# Side-chain replacements in a minibinder for a bacterial retroviral-like aspartic protease

We begin with a minibinder of 73 residues that rests its second and third helices against the strands and neighbouring loops of its target, a retroviral-like aspartic protease from bacteria. Every structure and outcome here is computed, and none has been checked by experiment.

The starting design: QEELSIEEVEERFALLLKKAKKLKHNAIYDFLIKHMKLEGMTQEGDKIYMPPEAYKKVQRAVNIMWPILFFSQ

The target, which may be one domain of the protease: MTELEPATFPFVNANPHLPGSSLVPLLPFFLSYQSQQLATAGMLDTGASINVLPYSLGLELGLSWEDQHHTITLAGNLAQIPARGVVLSATVASFPPVRLAFAWAQTDHVRVLLGQVNFFQEFNVCFFRSQSMFEVMPATR

Computed backbone of the complex, before any changes:
């Protein structure tokens, strides 16, 4: 049986006018819901309590707002934004798909955010910021 | 976001694939290959072709991956 190797990704400059000053860990991955699958990128944020999904991206995946009944209160300046819980299949690199729970926010003024519940429960992440890279690997159970 | 022609998106996707292969970014290369299969894209030599209905999704993937491969350290 082949042992899994970590997937490696570079940090991304969020402000191209200031090289090196705004590097962030942006993870490309796939989201799936029913028959829909799409590529996206999520910000890895250890300070985020939950994963967050922008409104229009959920619509593109085929989510219906009226069909989601679990209300979630977002943190900080987003507390007034309605959000509802959804579970999506996520595929990172060549790893097996995992189920991730997202707060589907009724706004597009957010990124896809990957946080403690439950991205970091499902994946171990090593940040090598001095080398402008990070590694992702499925967590051991 | 700039509005690119289908041909420009195809060209940028081909450059992403070539860059990922040159840099030996296996996870990024595999991501791009999986995206091609998902969207019905094909490759003939160095040229990439996509169905017109895939435009929005392929452009999104290009917009995601361009900074990762060309603006990273």
């Amino acid at each position: 049986m082949t042992e899994l190797e970590p997937a490696t990704f570079p940090f991304v400059n969020a402000n191209p006018h200031l090289p090196g000053s705004s590097l962030v860990p942006l993870l490309p991955f796939f989201l799936s819901y029913q028959s829909q699958q799409l590529a996206t990128a999520g910000m890895l944020d250890t300070g985020a309590s939950i994963n967050v999904l922008p409104y229009s991206l959920g619509l593109e995946l085929g989510l219906s707002w009226e069909d989601q009944h679990h209300t979630i209160t977002l943190a900080g300046n987003l507390a007034q934004i309605p959000a509802r819980g959804v579970v999506l299949s996520a595929t990172v690199a060549s790893f097996p798909p995992v189920r991730l729970a997202f707060a589907w926010a009724q706004t597009d003024h957010v990124r896809v955010l990957l946080g403690q519940v439950n991205f970091f429960q499902e994946f171990n992440v090593c940040f090598f910021r001095s080398q402008s890279m990070f590694e992702v690997m499925p967590a051991t159970r | 976001q700039e509005e690119l022609s289908i041909e420009e998106v195809e060209e940028r996707f081909a450059l992403l694939l070539k860059k990922a292969k040159k840099l030996k970014h296996n996870a990024i290369y595999d991501f791009l290959i999986k995206h091609m299969k998902l969207e019905g894209m094909t490759q003939e030599g160095d040229k990439i072709y996509m169905p017109p209905e895939a435009y929005k999704k392929v452009q999104r993937a290009v917009n995601i991956m361009w900074p990762i491969l060309f603006f990273s350290q």

Let's walk along the interface. On binder helix 2, A27 and I28 sit by the target's F9, while F31 lies across the target's P28, F29, F30 and A39. Binder residues K34, H35 and L38 gather around that same F30.

On helix 3, R60 forms a salt bridge with the target's E60, I64 rests on the target's T40 and A41, and M65 and I68 meet at the target's P28. In the loop beyond, S72 leans on the target's P10.

We compare each design with the best one so far, which we call the parent. Replacements are always in the binder.

## S to D at position 72

We start with S to D at position 72, and the design comes out about level with the parent in the prediction. Serine lies against the target's P10, whereas aspartate finds no lasting partner. Elsewhere, binder R60 picks up the target's L57. The P10 contact seems dispensable here, though the new contact may offset its loss. We keep serine.

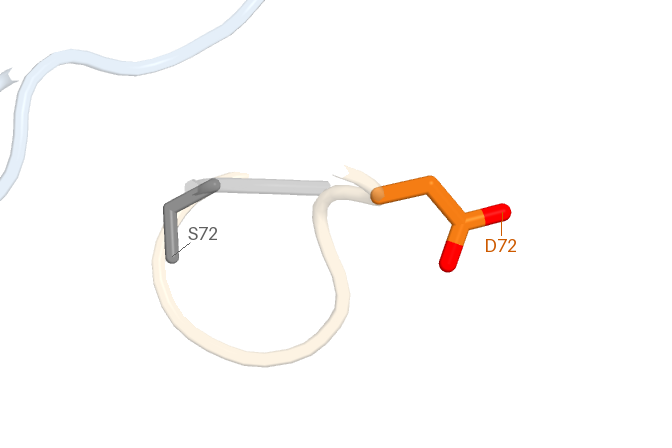
S to D at position 72, with the old side chain in gray and the new in orange; target residues, blue in these close-ups, are too distant to be drawn here. In every panel, a dashed line is a polar contact in that particular model; the text counts only contacts that most of the models share.

## I to L at position 28

With I to L at position 28, the design comes out ahead in the prediction. Both side chains sit against the target's F9 and P10, and the only contact change is that binder A27 leaves the target's A7, so the contacts don't explain the gain. Leucine branches farther from the backbone and generally suits a helix better, which may help it settle against those rings. This design becomes the parent.

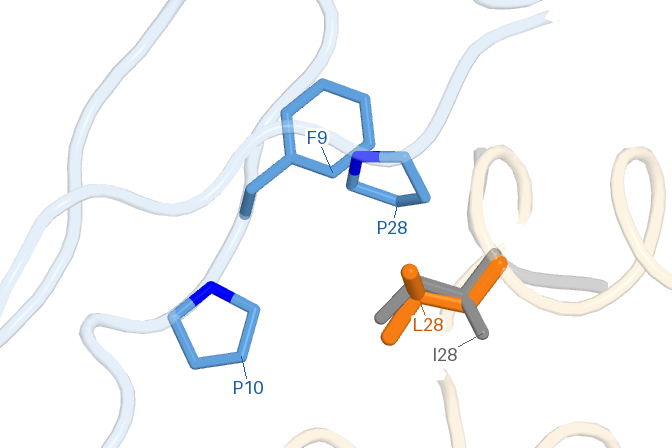
I to L at position 28, beside the target's F9, P10 and P28.

## P to E at position 67

Next is P to E at position 67, which the prediction puts roughly even with the parent. Proline, in helix 3, only grazes the target's V12. Glutamate makes fuller contact there and forms a salt bridge with the target's R111, while binder Q73 reaches the target's L23. Why no gain? Perhaps the salt bridge only repays the cost of drawing charged groups away from water. Proline stays.

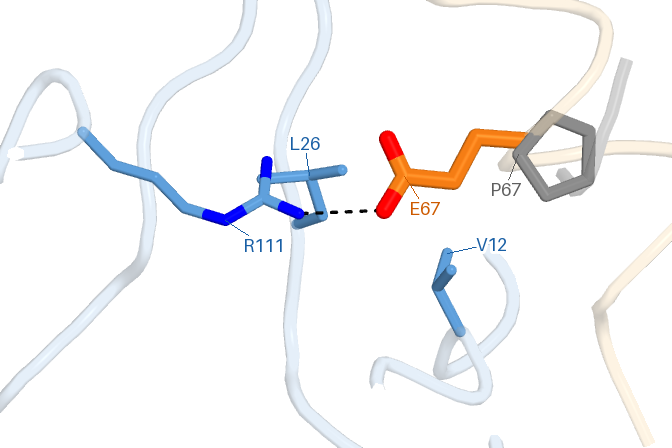
P to E at position 67, with the target's V12, L26 and R111.

## L to R at position 38

The replacement L to R at position 38 comes out far behind in the prediction. Leucine touches both F30 and Q37 of the target. Arginine stays with Q37 and adds a hydrogen bond to it, but lets go of F30. Binder F71 also gains the target's P16. The likely lesson is that nonpolar cover on F30 is worth more than these additions, and the parent stands.

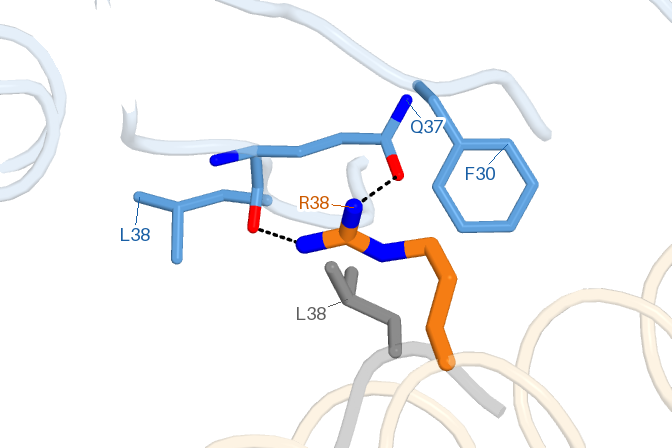
L to R at binder position 38, near the target's F30, Q37 and L38.

## H to M at position 35

For H to M at position 35, the predicted result is essentially a tie. Histidine lies against the target's F30, and so does methionine. A flexible nonpolar chain apparently serves about as well as the ring at this spot, so we carry on with histidine.

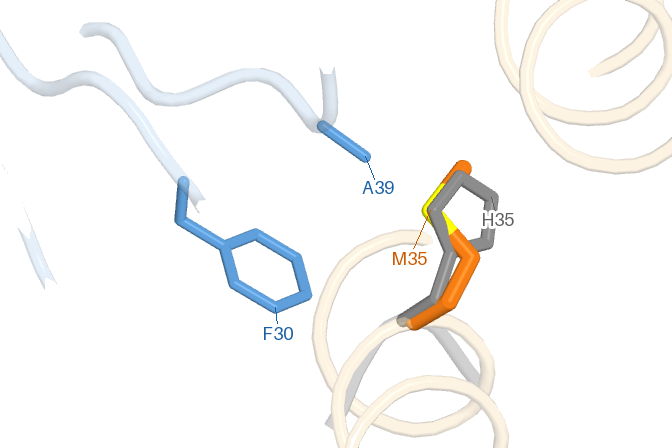
H to M at position 35, alongside the target's F30 and A39.

## F to I at position 71

Now take F to I at position 71, which falls behind the parent in the prediction. In this loop, phenylalanine brushes the target's N13. Isoleucine holds no consistent contact, and neighbouring S72 slips off the target's P10. Aspartate at 72 gives up P10 without a penalty, so that loss alone is a weak explanation; isoleucine may also change how the loop lies. We retain phenylalanine.

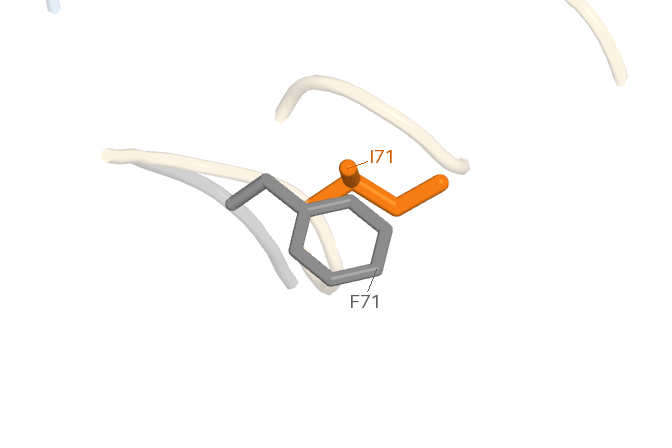
F to I at position 71, with no target residue near enough to be drawn.

## K to R at position 57

When we make K to R at position 57, the design lands far behind in the prediction. Lysine, on helix 3, only skims the target's Q36, Q37 and E60. With arginine, the binder cannot be placed reliably, so we have no new contacts to interpret. The charge is unchanged, which suggests that a positive charge alone is not enough. Lysine remains.

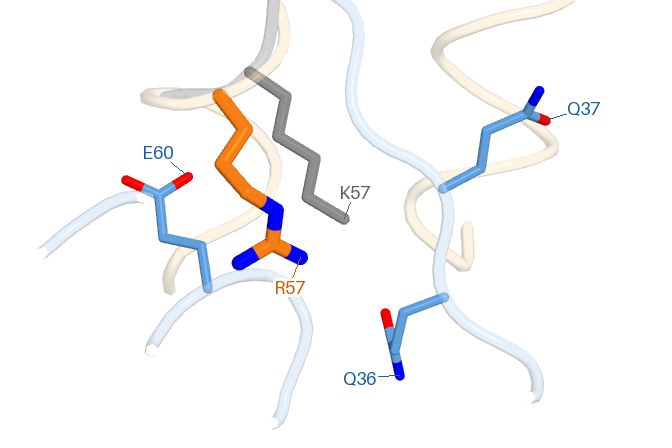
K to R at position 57, with the target's Q36, Q37 and E60.

## K to V at position 57

At the same site, K to V at position 57 comes out far behind in the prediction. Again, lysine's light contacts give way to an uncertain placement of the binder. Since both a larger charged residue and a small nonpolar one fare badly, lysine's slender, flexible shape and charged tip may matter together, though the contacts can't establish that. The parent is unchanged.

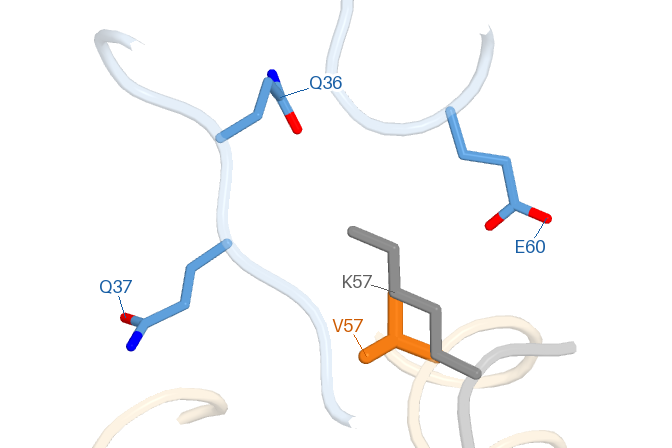
K to V at position 57, shown with the target's Q36, Q37 and E60.

## L to K at position 38

The prediction places L to K at position 38 a long way behind the parent. Lysine keeps leucine's contact with the target's Q37 but loses F30, while binder F71 gains the target's P16. We saw this pattern with arginine, which strengthens the inference that position 38 needs a nonpolar group against the aromatic ring. We set this replacement aside.

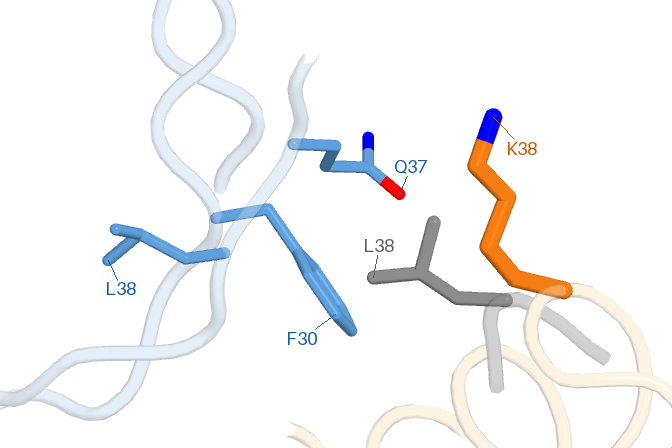
L to K at binder position 38, beside the target's F30, Q37 and L38.

## A to K at position 27

With A to K at position 27, we get a design that comes out behind in the prediction. Alanine touches the target's F9, and lysine reaches both F9 and A7. Binder R60 and F71 also gain the target's L57 and P16, respectively. These added contacts don't account for the setback, although a long charged chain may be costly beside a nonpolar patch. Alanine is kept.

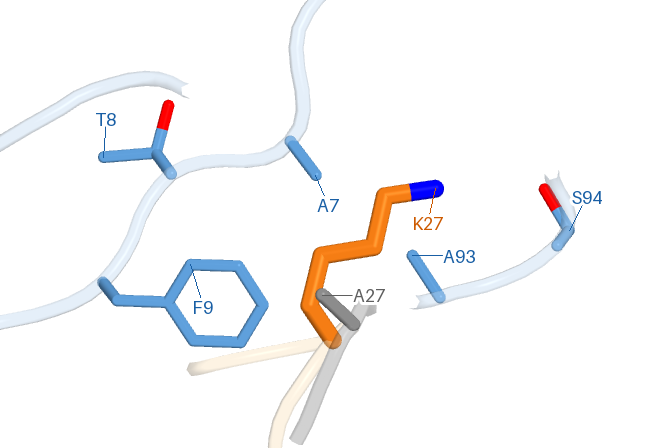
A to K at position 27, among the target's A7, T8, F9, A93 and S94.

## I to H at position 64

Our next replacement, I to H at position 64, trails the parent in the prediction. Isoleucine spans the target's T40 and A41, but histidine holds only A41. The effects spread: binder M65 and I68 leave the target's P28, and binder L28 leaves the target's F9. Meanwhile, binder A27, H35 and L38 gain the target's A7, A39 and L38, respectively. The polar ring seems to shift both helices into a poorer fit, and we don't carry it forward.

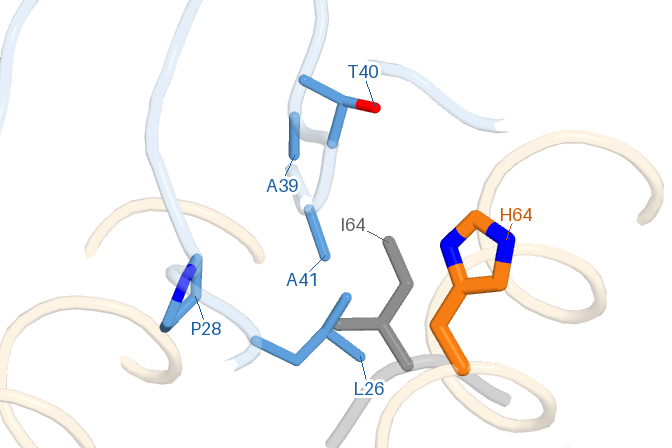
I to H at position 64, facing the target's L26, P28, A39, T40 and A41.

## L to I at position 38

Making L to I at position 38 puts the design ahead in the prediction. Isoleucine touches the target's F30 and Q37, just as leucine does, preserving the ring contact that arginine and lysine lose. Its advantage over leucine doesn't show in the contacts, but its different branching may fit more closely. This is our new parent, carrying L28 and I38.

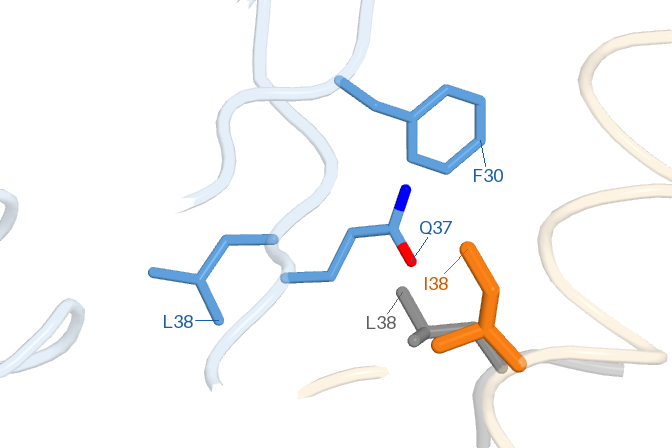
L to I at binder position 38, with the target's F30, Q37 and L38.

## I to V at position 68

Consider I to V at position 68, which comes out far behind in the prediction. Isoleucine reaches the target's P10, V12 and P28. Valine, one carbon smaller, keeps P10 and V12 but misses P28. Since the chemistry is otherwise so similar, reach is the probable cause. Isoleucine stays.

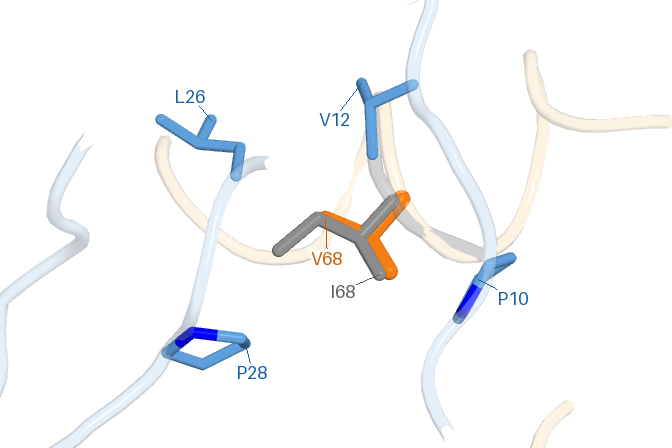
I to V at position 68, near the target's P10, V12, L26 and P28.

## I to V at position 64

One helical turn earlier, I to V at position 64 comes out ahead in the prediction. Valine keeps isoleucine's contacts with the target's T40 and A41, while binder I68 trades the target's P10 for L26. Taken with the histidine result, this suggests a tight spot where a compact nonpolar residue lets helix 3 settle better. V64 joins L28 and I38 in the parent.

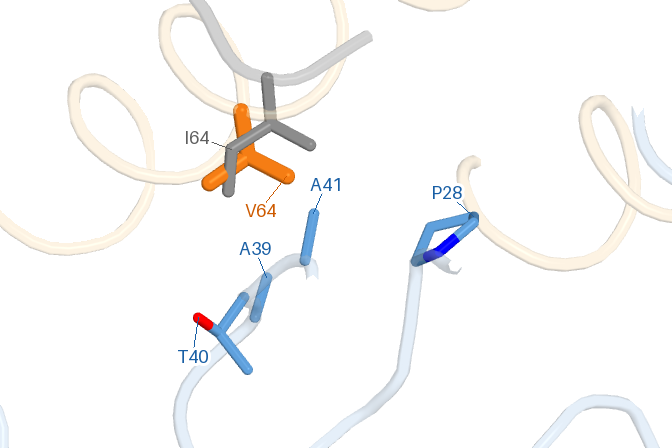
I to V at position 64, beside the target's P28, A39, T40 and A41.

## P to E at position 67, on the current parent

We return to P to E at position 67, and on this parent it ends up behind in the prediction. Where proline just brushes the target's V12, glutamate lies against V12 and L26 and forms the salt bridge with the target's R111. Earlier, this replacement was neutral, and the contacts don't clearly explain the difference. The parent has since acquired I38 and V64, so the surroundings appear to matter. We keep proline.

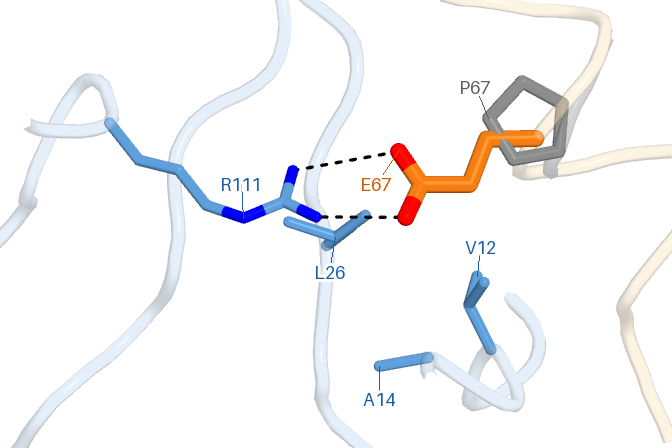
P to E at position 67, with the target's V12, A14, L26 and R111.

## S to P at position 72

For S to P at position 72, the prediction leaves the design far behind. Serine's contact with the target's P10 gives way to glancing contacts with F11 and L23, and binder I68 loses the target's L26. Because aspartate also leaves P10 and is tolerated, albeit on an earlier parent, the likelier problem is proline's rigid backbone redirecting the loop. Serine is retained.

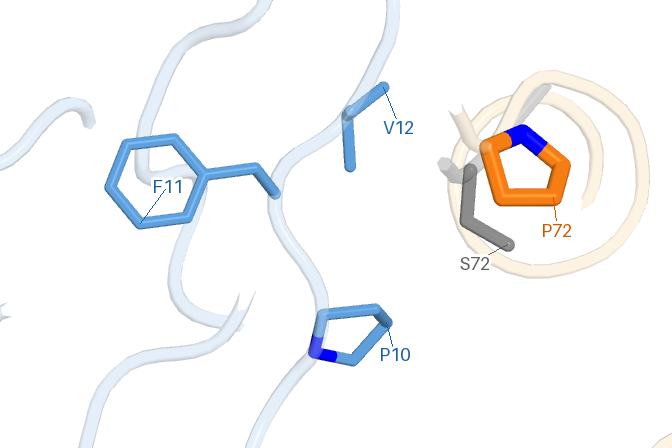
S to P at position 72, near the target's P10, F11 and V12.

## L28, I38 and V64 together

The best design overall: QEELSIEEVEERFALLLKKAKKLKHNALYDFLIKHMKIEGMTQEGDKIYMPPEAYKKVQRAVNVMWPILFFSQ

It combines I to L at position 28, L to I at position 38 and I to V at position 64. It comes out far ahead of the start in the prediction, with a confidently modelled interface.

In that model, binder K56 joins R60 in pairing with the target's E60. Binder K57 hydrogen-bonds to the target's Q36 and rests on the target's L38. Binder F71 makes a backbone-to-backbone hydrogen bond with the target's N13 and lies against its P16. We can't assign these contacts to any single replacement.

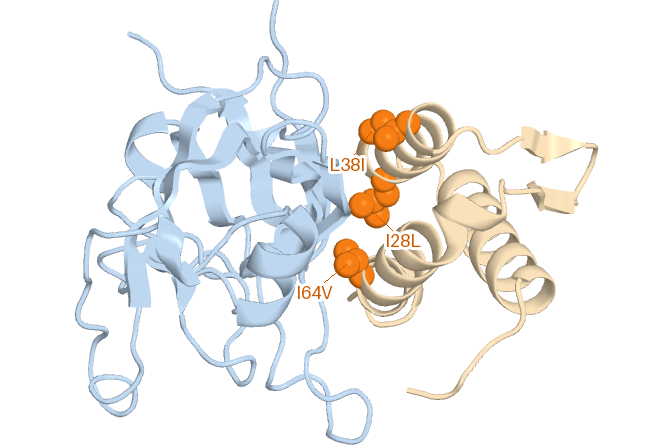
The whole final complex, with the target in pale blue, the binder in pale orange and the side chains that differ from the start as orange spheres.

## What this target wants from a binder

The predictions favor closely fitted nonpolar side chains over the target's strands. On binder helix 2, that means a small alanine at 27, leucine at 28 against the target's F9 and P10, and isoleucine at 38 against its F30. Histidine or methionine serves at 35. On helix 3, they favor a compact valine at 64 over the target's T40 and A41, and the longer isoleucine at 68 to reach its P28. Binder F31, K34, R60 and M65 hold their contacts in both the starting and final models, but their importance is untested.

Around that core, the predictions favor keeping binder K57 and F71. They count against long positive side chains at 27 or 38, arginine or valine at 57, histidine at 64, isoleucine at 71 and proline at 72, and a salt bridge from 67 brings no benefit. On this surface, the predicted gains come from small adjustments to the shape of nonpolar residues already at the interface.